Interviewer: The target is SsrA-binding protein from the Microgenomates group: MKIINRRARHDYQLFENFEAGIALTGSEVKSVRTGRGDLAPSFVRIKDGEAWLVGANIPRYEAGSKDYDPIRTRKLLLHKNELVSLGTKMAQQNLTLVPISLYTKGRLVKARVALGKGKKQYEKRDAKRKKDIERDVEQALKGR

The starting nanobody, numbered sequentially like the target, is: EVQLVESGGGLVQAGGSLRLSCVASGIFLAYPTIAWYRQPPGNERDWVATIHDDRTYIADSVKGRFTVSRDNAKNTLYLQMNSLEPEDTATYYCWDRFGDIWGQGTLVTVSS

Predicted complex (target, then binder):
Amino acid sequence: MKIINRRARHDYQLFENFEAGIALTGSEVKSVRTGRGDLAPSFVRIKDGEAWLVGANIPRYEAGSKDYDPIRTRKLLLHKNELVSLGTKMAQQNLTLVPISLYTKGRLVKARVALGKGKKQYEKRDAKRKKDIERDVEQALKGR
Amino acid sequence: EVQLVESGGGLVQAGGSLRLSCVASGIFLAYPTIAWYRQPPGNERDWVATIHDDRTYIADSVKGRFTVSRDNAKNTLYLQMNSLEPEDTATYYCWDRFGDIWGQGTLVTVSS
Repeated sequence: MKIINRRARHDYQLFENFEAGIALTGSEVKSVRTGRGDLAPSFVRIKDGEAWLVGANIPRYEAGSKDYDPIRTRKLLLHKNELVSLGTKMAQQNLTLVPISLYTKGRLVKARVALGKGKKQYEKRDAKRKKDIERDVEQALKGR
Repeated sequence: EVQLVESGGGLVQAGGSLRLSCVASGIFLAYPTIAWYRQPPGNERDWVATIHDDRTYIADSVKGRFTVSRDNAKNTLYLQMNSLEPEDTATYYCWDRFGDIWGQGTLVTVSS
């Protein structure tokens, strides 16, 4: 099952892409397997040497007794050396990370993420994100 | 540096209303995901509401009674709480999930 970010190619010029793991709860995994989710409002940020999927809507599969935030921030699983390399490219080439899809691969859920460059309206948001990314990359290089 | 400051808490009778404010500095509220949480006395923090871009998300336990909004010009997030019940008594926090930054909280007490 595959959840596609329908806005990605519209909002960004896309370049190379990568597969990443994603830290999900069991309920979230079941939701993705049944095609429930929305990546359109989401983006990827690097902070403290980690990659984070922000604003992706993954409803829980079953109701629980405790309230659940369907757009909680989720960790993307990449090797540290890959994160440093990506952060450098992003800063030097004025690029951002764009979530492309979530999909099942065996029992796991994977995310496809691409390097991208924002168009008009997203260029203003990308400028803010670039500044945040540069700060986060700098901290990650220090903290390794 | 991100700072979040909550205000608007107080004592209110059951059935009453309050509006909480969360003023942000060092971050634009339209950019990251900011959430309202509450911590009832002696309990853990529970999610209440989130606004991200043009979308709002409200916990089922307060849906229909609470709404969330923001004023980008004032860089402020609001939580409008209507039809308050004693079980809504809690310290209410706003939280920047990405930065793991909490405000200091504002206490809401709902009396019967």

Designer: All structures and binding effects here are model predictions, so experiments might show something different.

Interviewer: Characterise the effect of the binder mutations T33→L, Y57→F, R97→Y and F98→T.

Designer: Very favourable: predicted binding improves greatly. In CDR3, R97 only grazed the target, whereas Y97 hydrogen-bonds to target D69 and packs against I71. T98 gives up phenylalanine's contacts with target R45, K47, W52 and V54 and rests on F43. Both new residues make backbone hydrogen bonds with R45. In CDR2, F57 keeps target I71 and adds N57 and P70, while L33 in CDR1 touches only lightly. The pose also shifts, so no single mutation can take the credit. This mutant becomes the template.

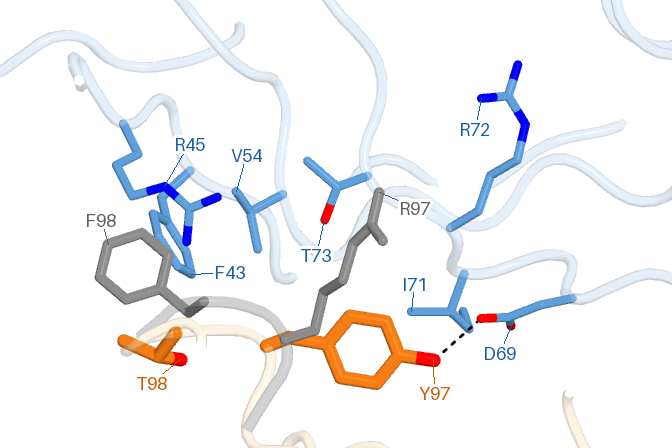
F98→T and R97→Y near target F43, R45, D69 and I71, with old side chains gray, new ones orange and target residues blue. Throughout, dashed lines are the polar contacts of just the one model drawn; some don't hold up in repeat predictions, and the text doesn't count them.

Interviewer: Do A30→G, D53→T and R55→D weaken binding?

Designer: Yes, sharply, in the prediction, and no reliable pose emerges. A30 lay against target D132, D53 against P41, and R55 close to D38. Putting a negative charge near D38 may cause repulsion, though the three mutations can't be separated.

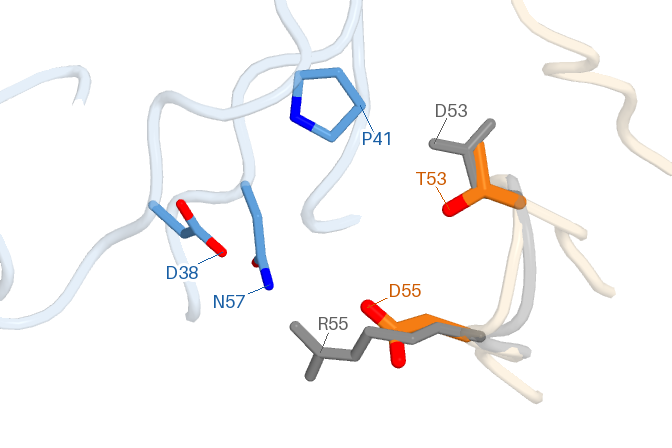
D53→T and R55→D, overlaid on the template's pose near target D38, P41 and N57.

Interviewer: Is the mutant with F28→N, H52→L and G99→N an upgrade over the template?

Designer: Yes, it's a predicted upgrade, and we carry it forward. In CDR2, H52 hydrogen-bonded to the backbone of target P41 and packed against P41 and G55. Leucine loses that bond but sits against P41 and I71, plausibly suiting those nonpolar side chains. Positions 28 and 99 make no consistent contact before or after, although they could still contribute.

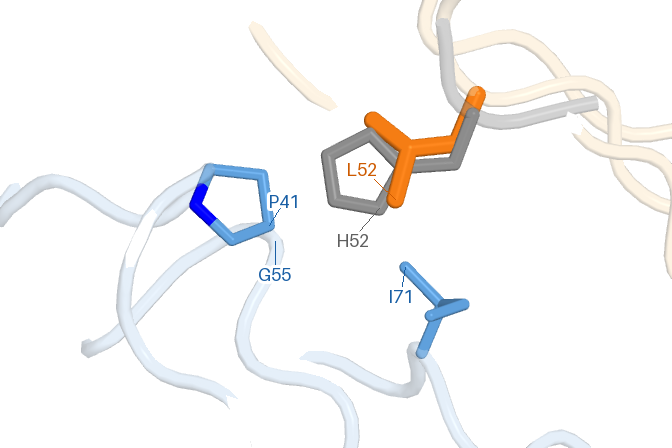
H52→L beside target P41, G55 and I71.

Interviewer: Is this a worse binder after A30→E, L33→S, F57→W and T98→Q?

Designer: Yes, it's expected to bind far worse, and the model can't place it with confidence. A30 had no stable contact, but L33 brushed the target's nonpolar patch around V54 and I71, F57 lay on P70 and I71, and T98 on F43. Resizing all three may spoil the fit.

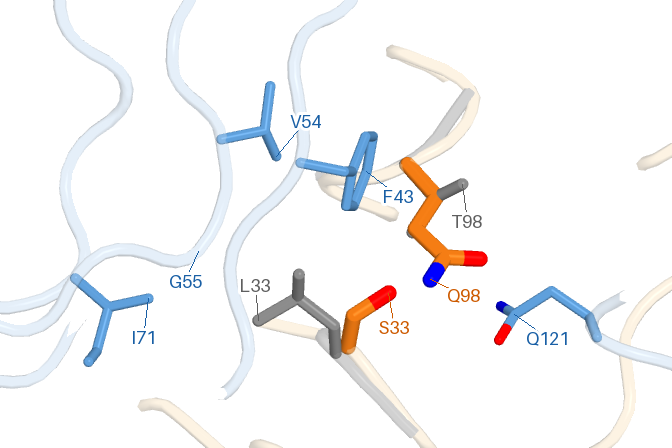
T98→Q and L33→S, overlaid on the template's pose near target F43, V54 and I71.

Interviewer: What's the verdict on Y31→D?

Designer: Unfavourable, with much weaker predicted binding and no dependable pose. This CDR1 tyrosine packed against target K124. Aspartate might seem a natural partner for lysine, but it can't replace a ring lying along the lysine's hydrocarbon stem, which may be what matters.

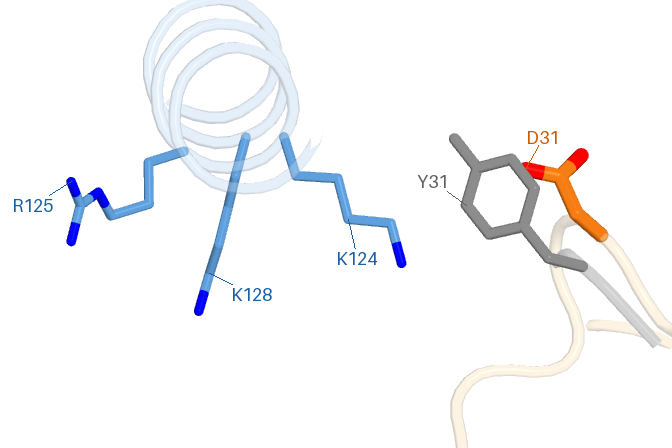
Y31→D near target K124, R125 and K128.

Interviewer: How would you characterise T50→L?

Designer: Very unfavourable: computed binding suffers badly, and the pose becomes uncertain. T50 in CDR2 sat against target I71. Leucine is more hydrophobic but also larger, so I suspect there isn't room.

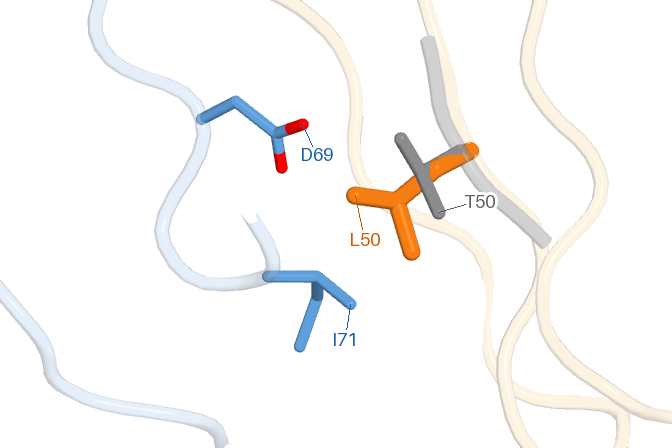
T50→L, overlaid on the template's pose beside target D69 and I71.

Interviewer: Does D100→F weaken binding?

Designer: No, it's predicted to strengthen it. This CDR3 aspartate formed a salt bridge with target K47. Phenylalanine instead packs against K47, W52 and T73, and covering that surface probably outweighs the charge pair. Elsewhere, binder Y37 gains a hydrogen bond to target D69 and binder D53 a salt bridge to R7, though Y97 loses its backbone bond with R45. This is now the template.

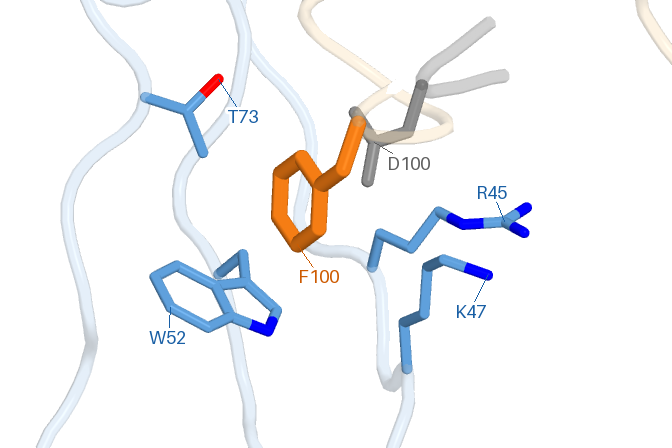
D100→F among target R45, K47, W52 and T73.

Interviewer: Are L33→V, L52→K, F57→G and Y97→D an upgrade?

Designer: No, they're a steep predicted downgrade, leaving no credible pose. All four original residues touched target I71, L33 only lightly. The mutant strips away much of that nonpolar cover and puts an acid near target D69, either of which could hurt.

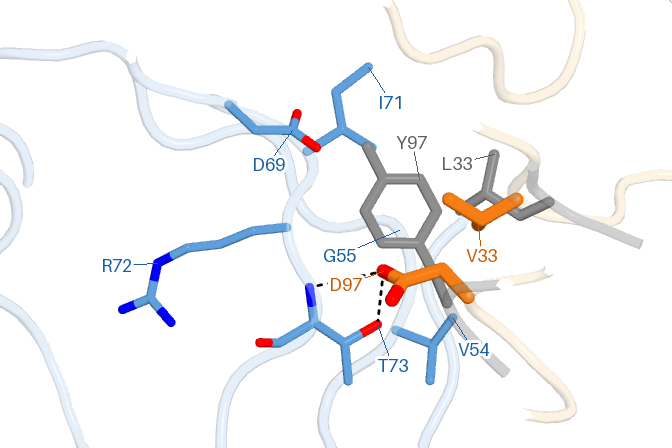
Y97→D and L33→V near target V54, D69, I71 and R72.

Interviewer: Does it bind worse after L52→N, F57→L and F100→I?

Designer: Yes, far worse, by prediction. I100 still packs against target K47 and W52 and adds a backbone hydrogen bond with K47. But binder positions 52 and 57, which both covered I71, lose consistent contact, and framework W47 leaves target P70. That side of the interface appears to loosen.

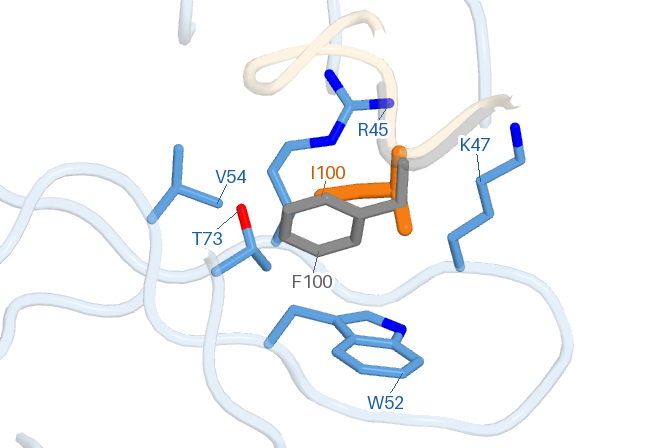
F100→I near target K47, W52 and T73, with the template overlaid on the new pose.

Interviewer: And the verdict on L33→Q?

Designer: Unfavourable, with a large predicted loss. Leucine only skimmed target V54, G55 and I71, and glutamine skims P41 and F43 instead. Yet binder Y97 loses its packing on D69 and R72, and D53 its salt bridge to R7. A polar group here may unsettle its neighbours, so even a light contact can matter.

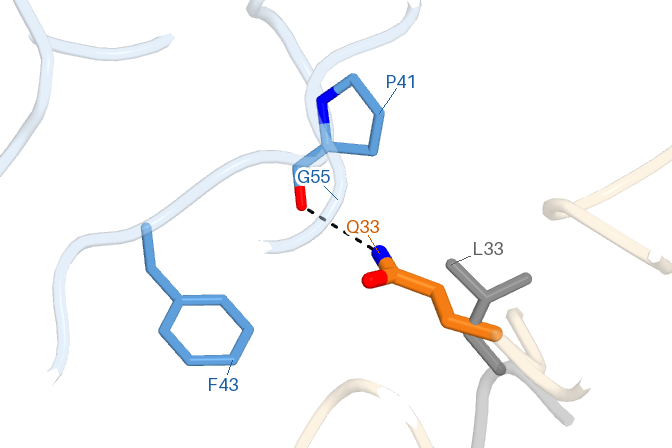
L33→Q near target P41, F43 and G55, with the template overlaid on the new pose.

Interviewer: Characterise the effect of L52→R.

Designer: Unfavourable: modelled binding suffers. Arginine keeps leucine's packing on target P41 and I71 and adds hydrogen bonds to the backbone of P41 and G55. However, binder Y97 loses its contacts with R72 and T73. The new bonds may not repay the cost of accommodating a long, charged side chain.

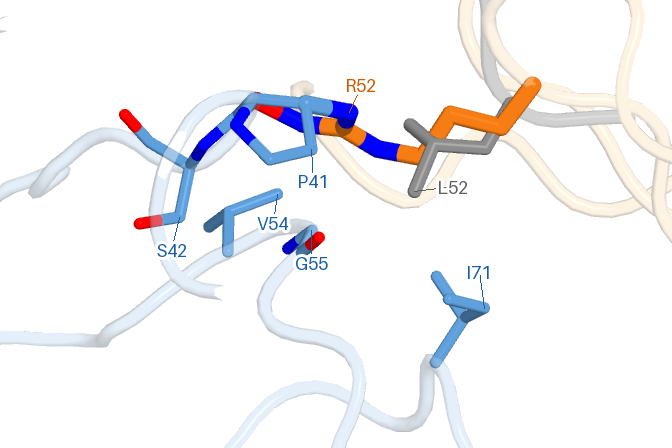
L52→R beside target P41, G55 and I71.

Interviewer: Do L33→S, T50→R and A59→N weaken binding?

Designer: Yes, severely, according to the model, which finds no convincing pose. L33 and T50 bordered target I71, and A59 in CDR2 lay against D67. Arginine may crowd the threonine's spot while serine removes nonpolar surface, but neither is tested alone.

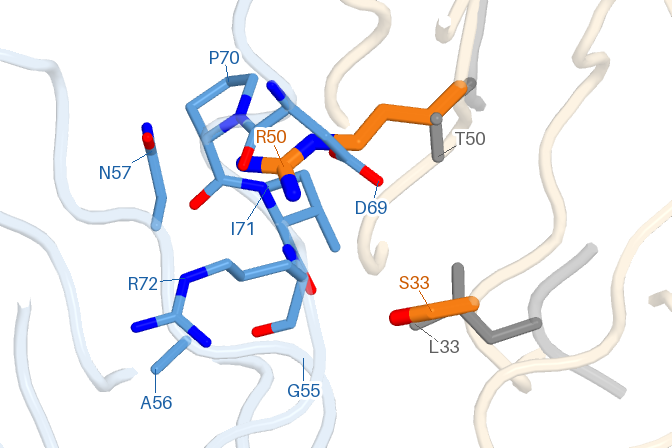
T50→R and L33→S, overlaid on the template's pose near target G55, D69 and I71.

Interviewer: Is Y97→W an upgrade?

Designer: No, it's a large predicted downgrade. Tryptophan keeps the hydrogen bonds with target D69 and the T73 backbone, but packs against R72 and T73 rather than D69, I71 and R72. Binder Y37 loses its bond to D69 as W47 gains one, and the D53 salt bridge disappears. The bigger ring seems to fit less well, though these exchanges don't fully explain so large a drop.

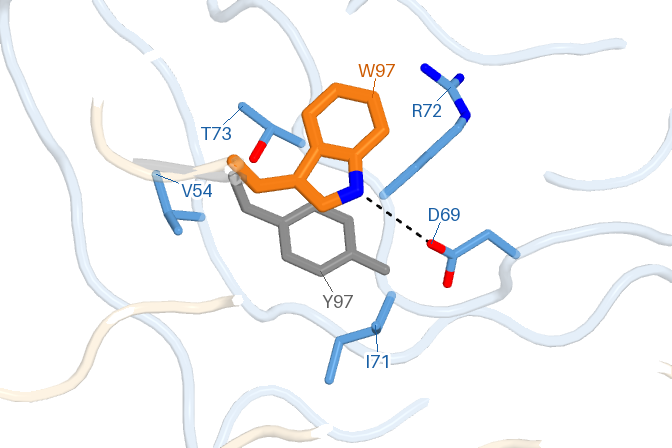
Y97→W among target D69, I71, R72 and T73.

Interviewer: Is it a worse binder with L33→I, R55→L and Y97→F?

Designer: Yes, it's predicted to bind much worse, with no trustworthy pose. Leucine can't make R55's salt bridge to target D38, phenylalanine lacks Y97's hydroxyl for bonding to D69, and isoleucine changes the shape beside I71. Any of these could be responsible.

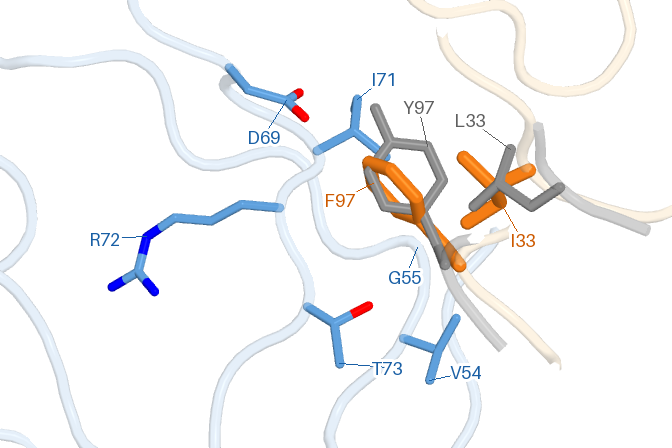
Y97→F and L33→I, overlaid on the template's pose near target V54, D69 and I71.

Interviewer: What's the verdict on F100→R?

Designer: Unfavourable, with weaker computed binding. Arginine keeps contact with target W52 but loses K47 and T73, and binder T98 loses its backbone bond with R45. A positive charge probably sits poorly near K47 and R45.

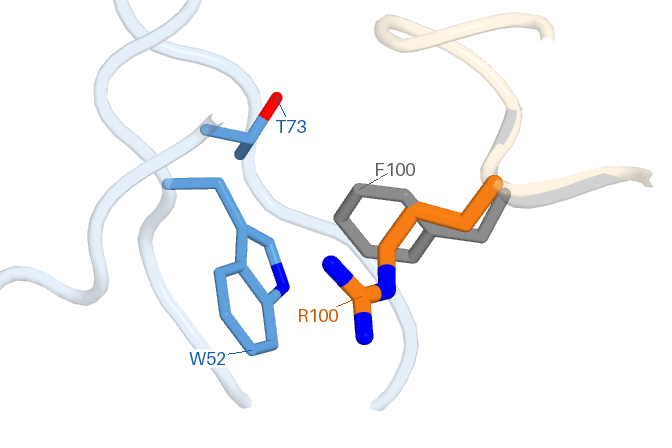
F100→R near target W52 and T73, with the template overlaid on the new pose.

Interviewer: How would you characterise L33→Q, F57→M, T98→A and F100→N?

Designer: Very unfavourable: predicted binding falls steeply, and no pose is well supported. The mutant removes the rings that covered target P70, I71 and W52 and trims the side chain against F43. L33→Q is already damaging alone, so the others' share is unclear.

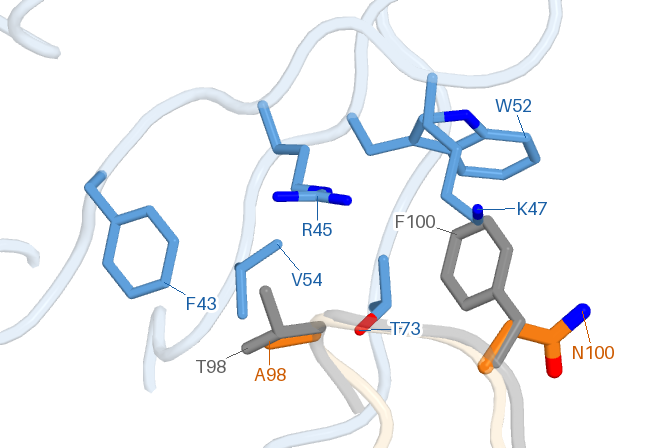
T98→A and F100→N, overlaid on the template's pose near target F43, K47 and W52.

Interviewer: Which design comes out best?

Designer: The template carrying F28→N, T33→L, H52→L, Y57→F, R97→Y, F98→T, G99→N and D100→F. It's predicted to bind far better than the start, with a confidently modelled interface.

Its sequence is: EVQLVESGGGLVQAGGSLRLSCVASGINLAYPLIAWYRQPPGNERDWVATILDDRTFIADSVKGRFTVSRDNAKNTLYLQMNSLEPEDTATYYCWDYTNFIWGQGTLVTVSS

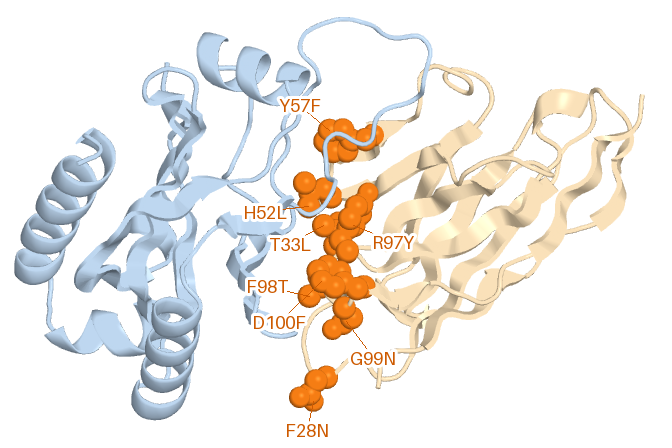
The final complex, with the target pale blue, the binder pale orange and side chains that differ from the start as orange spheres.

Interviewer: What does this target want from a binder?

Designer: The predictions favour close, largely nonpolar cover around target I71: a compact threonine at binder position 50, leucines at 33 and 52, phenylalanine at 57 and tyrosine at 97, which also hydrogen-bonds to D69. They prefer phenylalanine over either charge tried at 100, against target K47 and W52, and tyrosine over aspartate at 31.

Around that core, binder T98 and N99 hydrogen-bond with target R45, while D53 and R55 pair with target R7 and D38. The framework contributes too, with Y37, W47, D60 and S61 holding the target loop from D67 to P70.

The predictions argue against extra bulk at 50 or 97, glutamine at 33, arginine at 52, and removing several packing residues at once. Here, extra hydrogen bonds don't appear to make up for a poorer fit.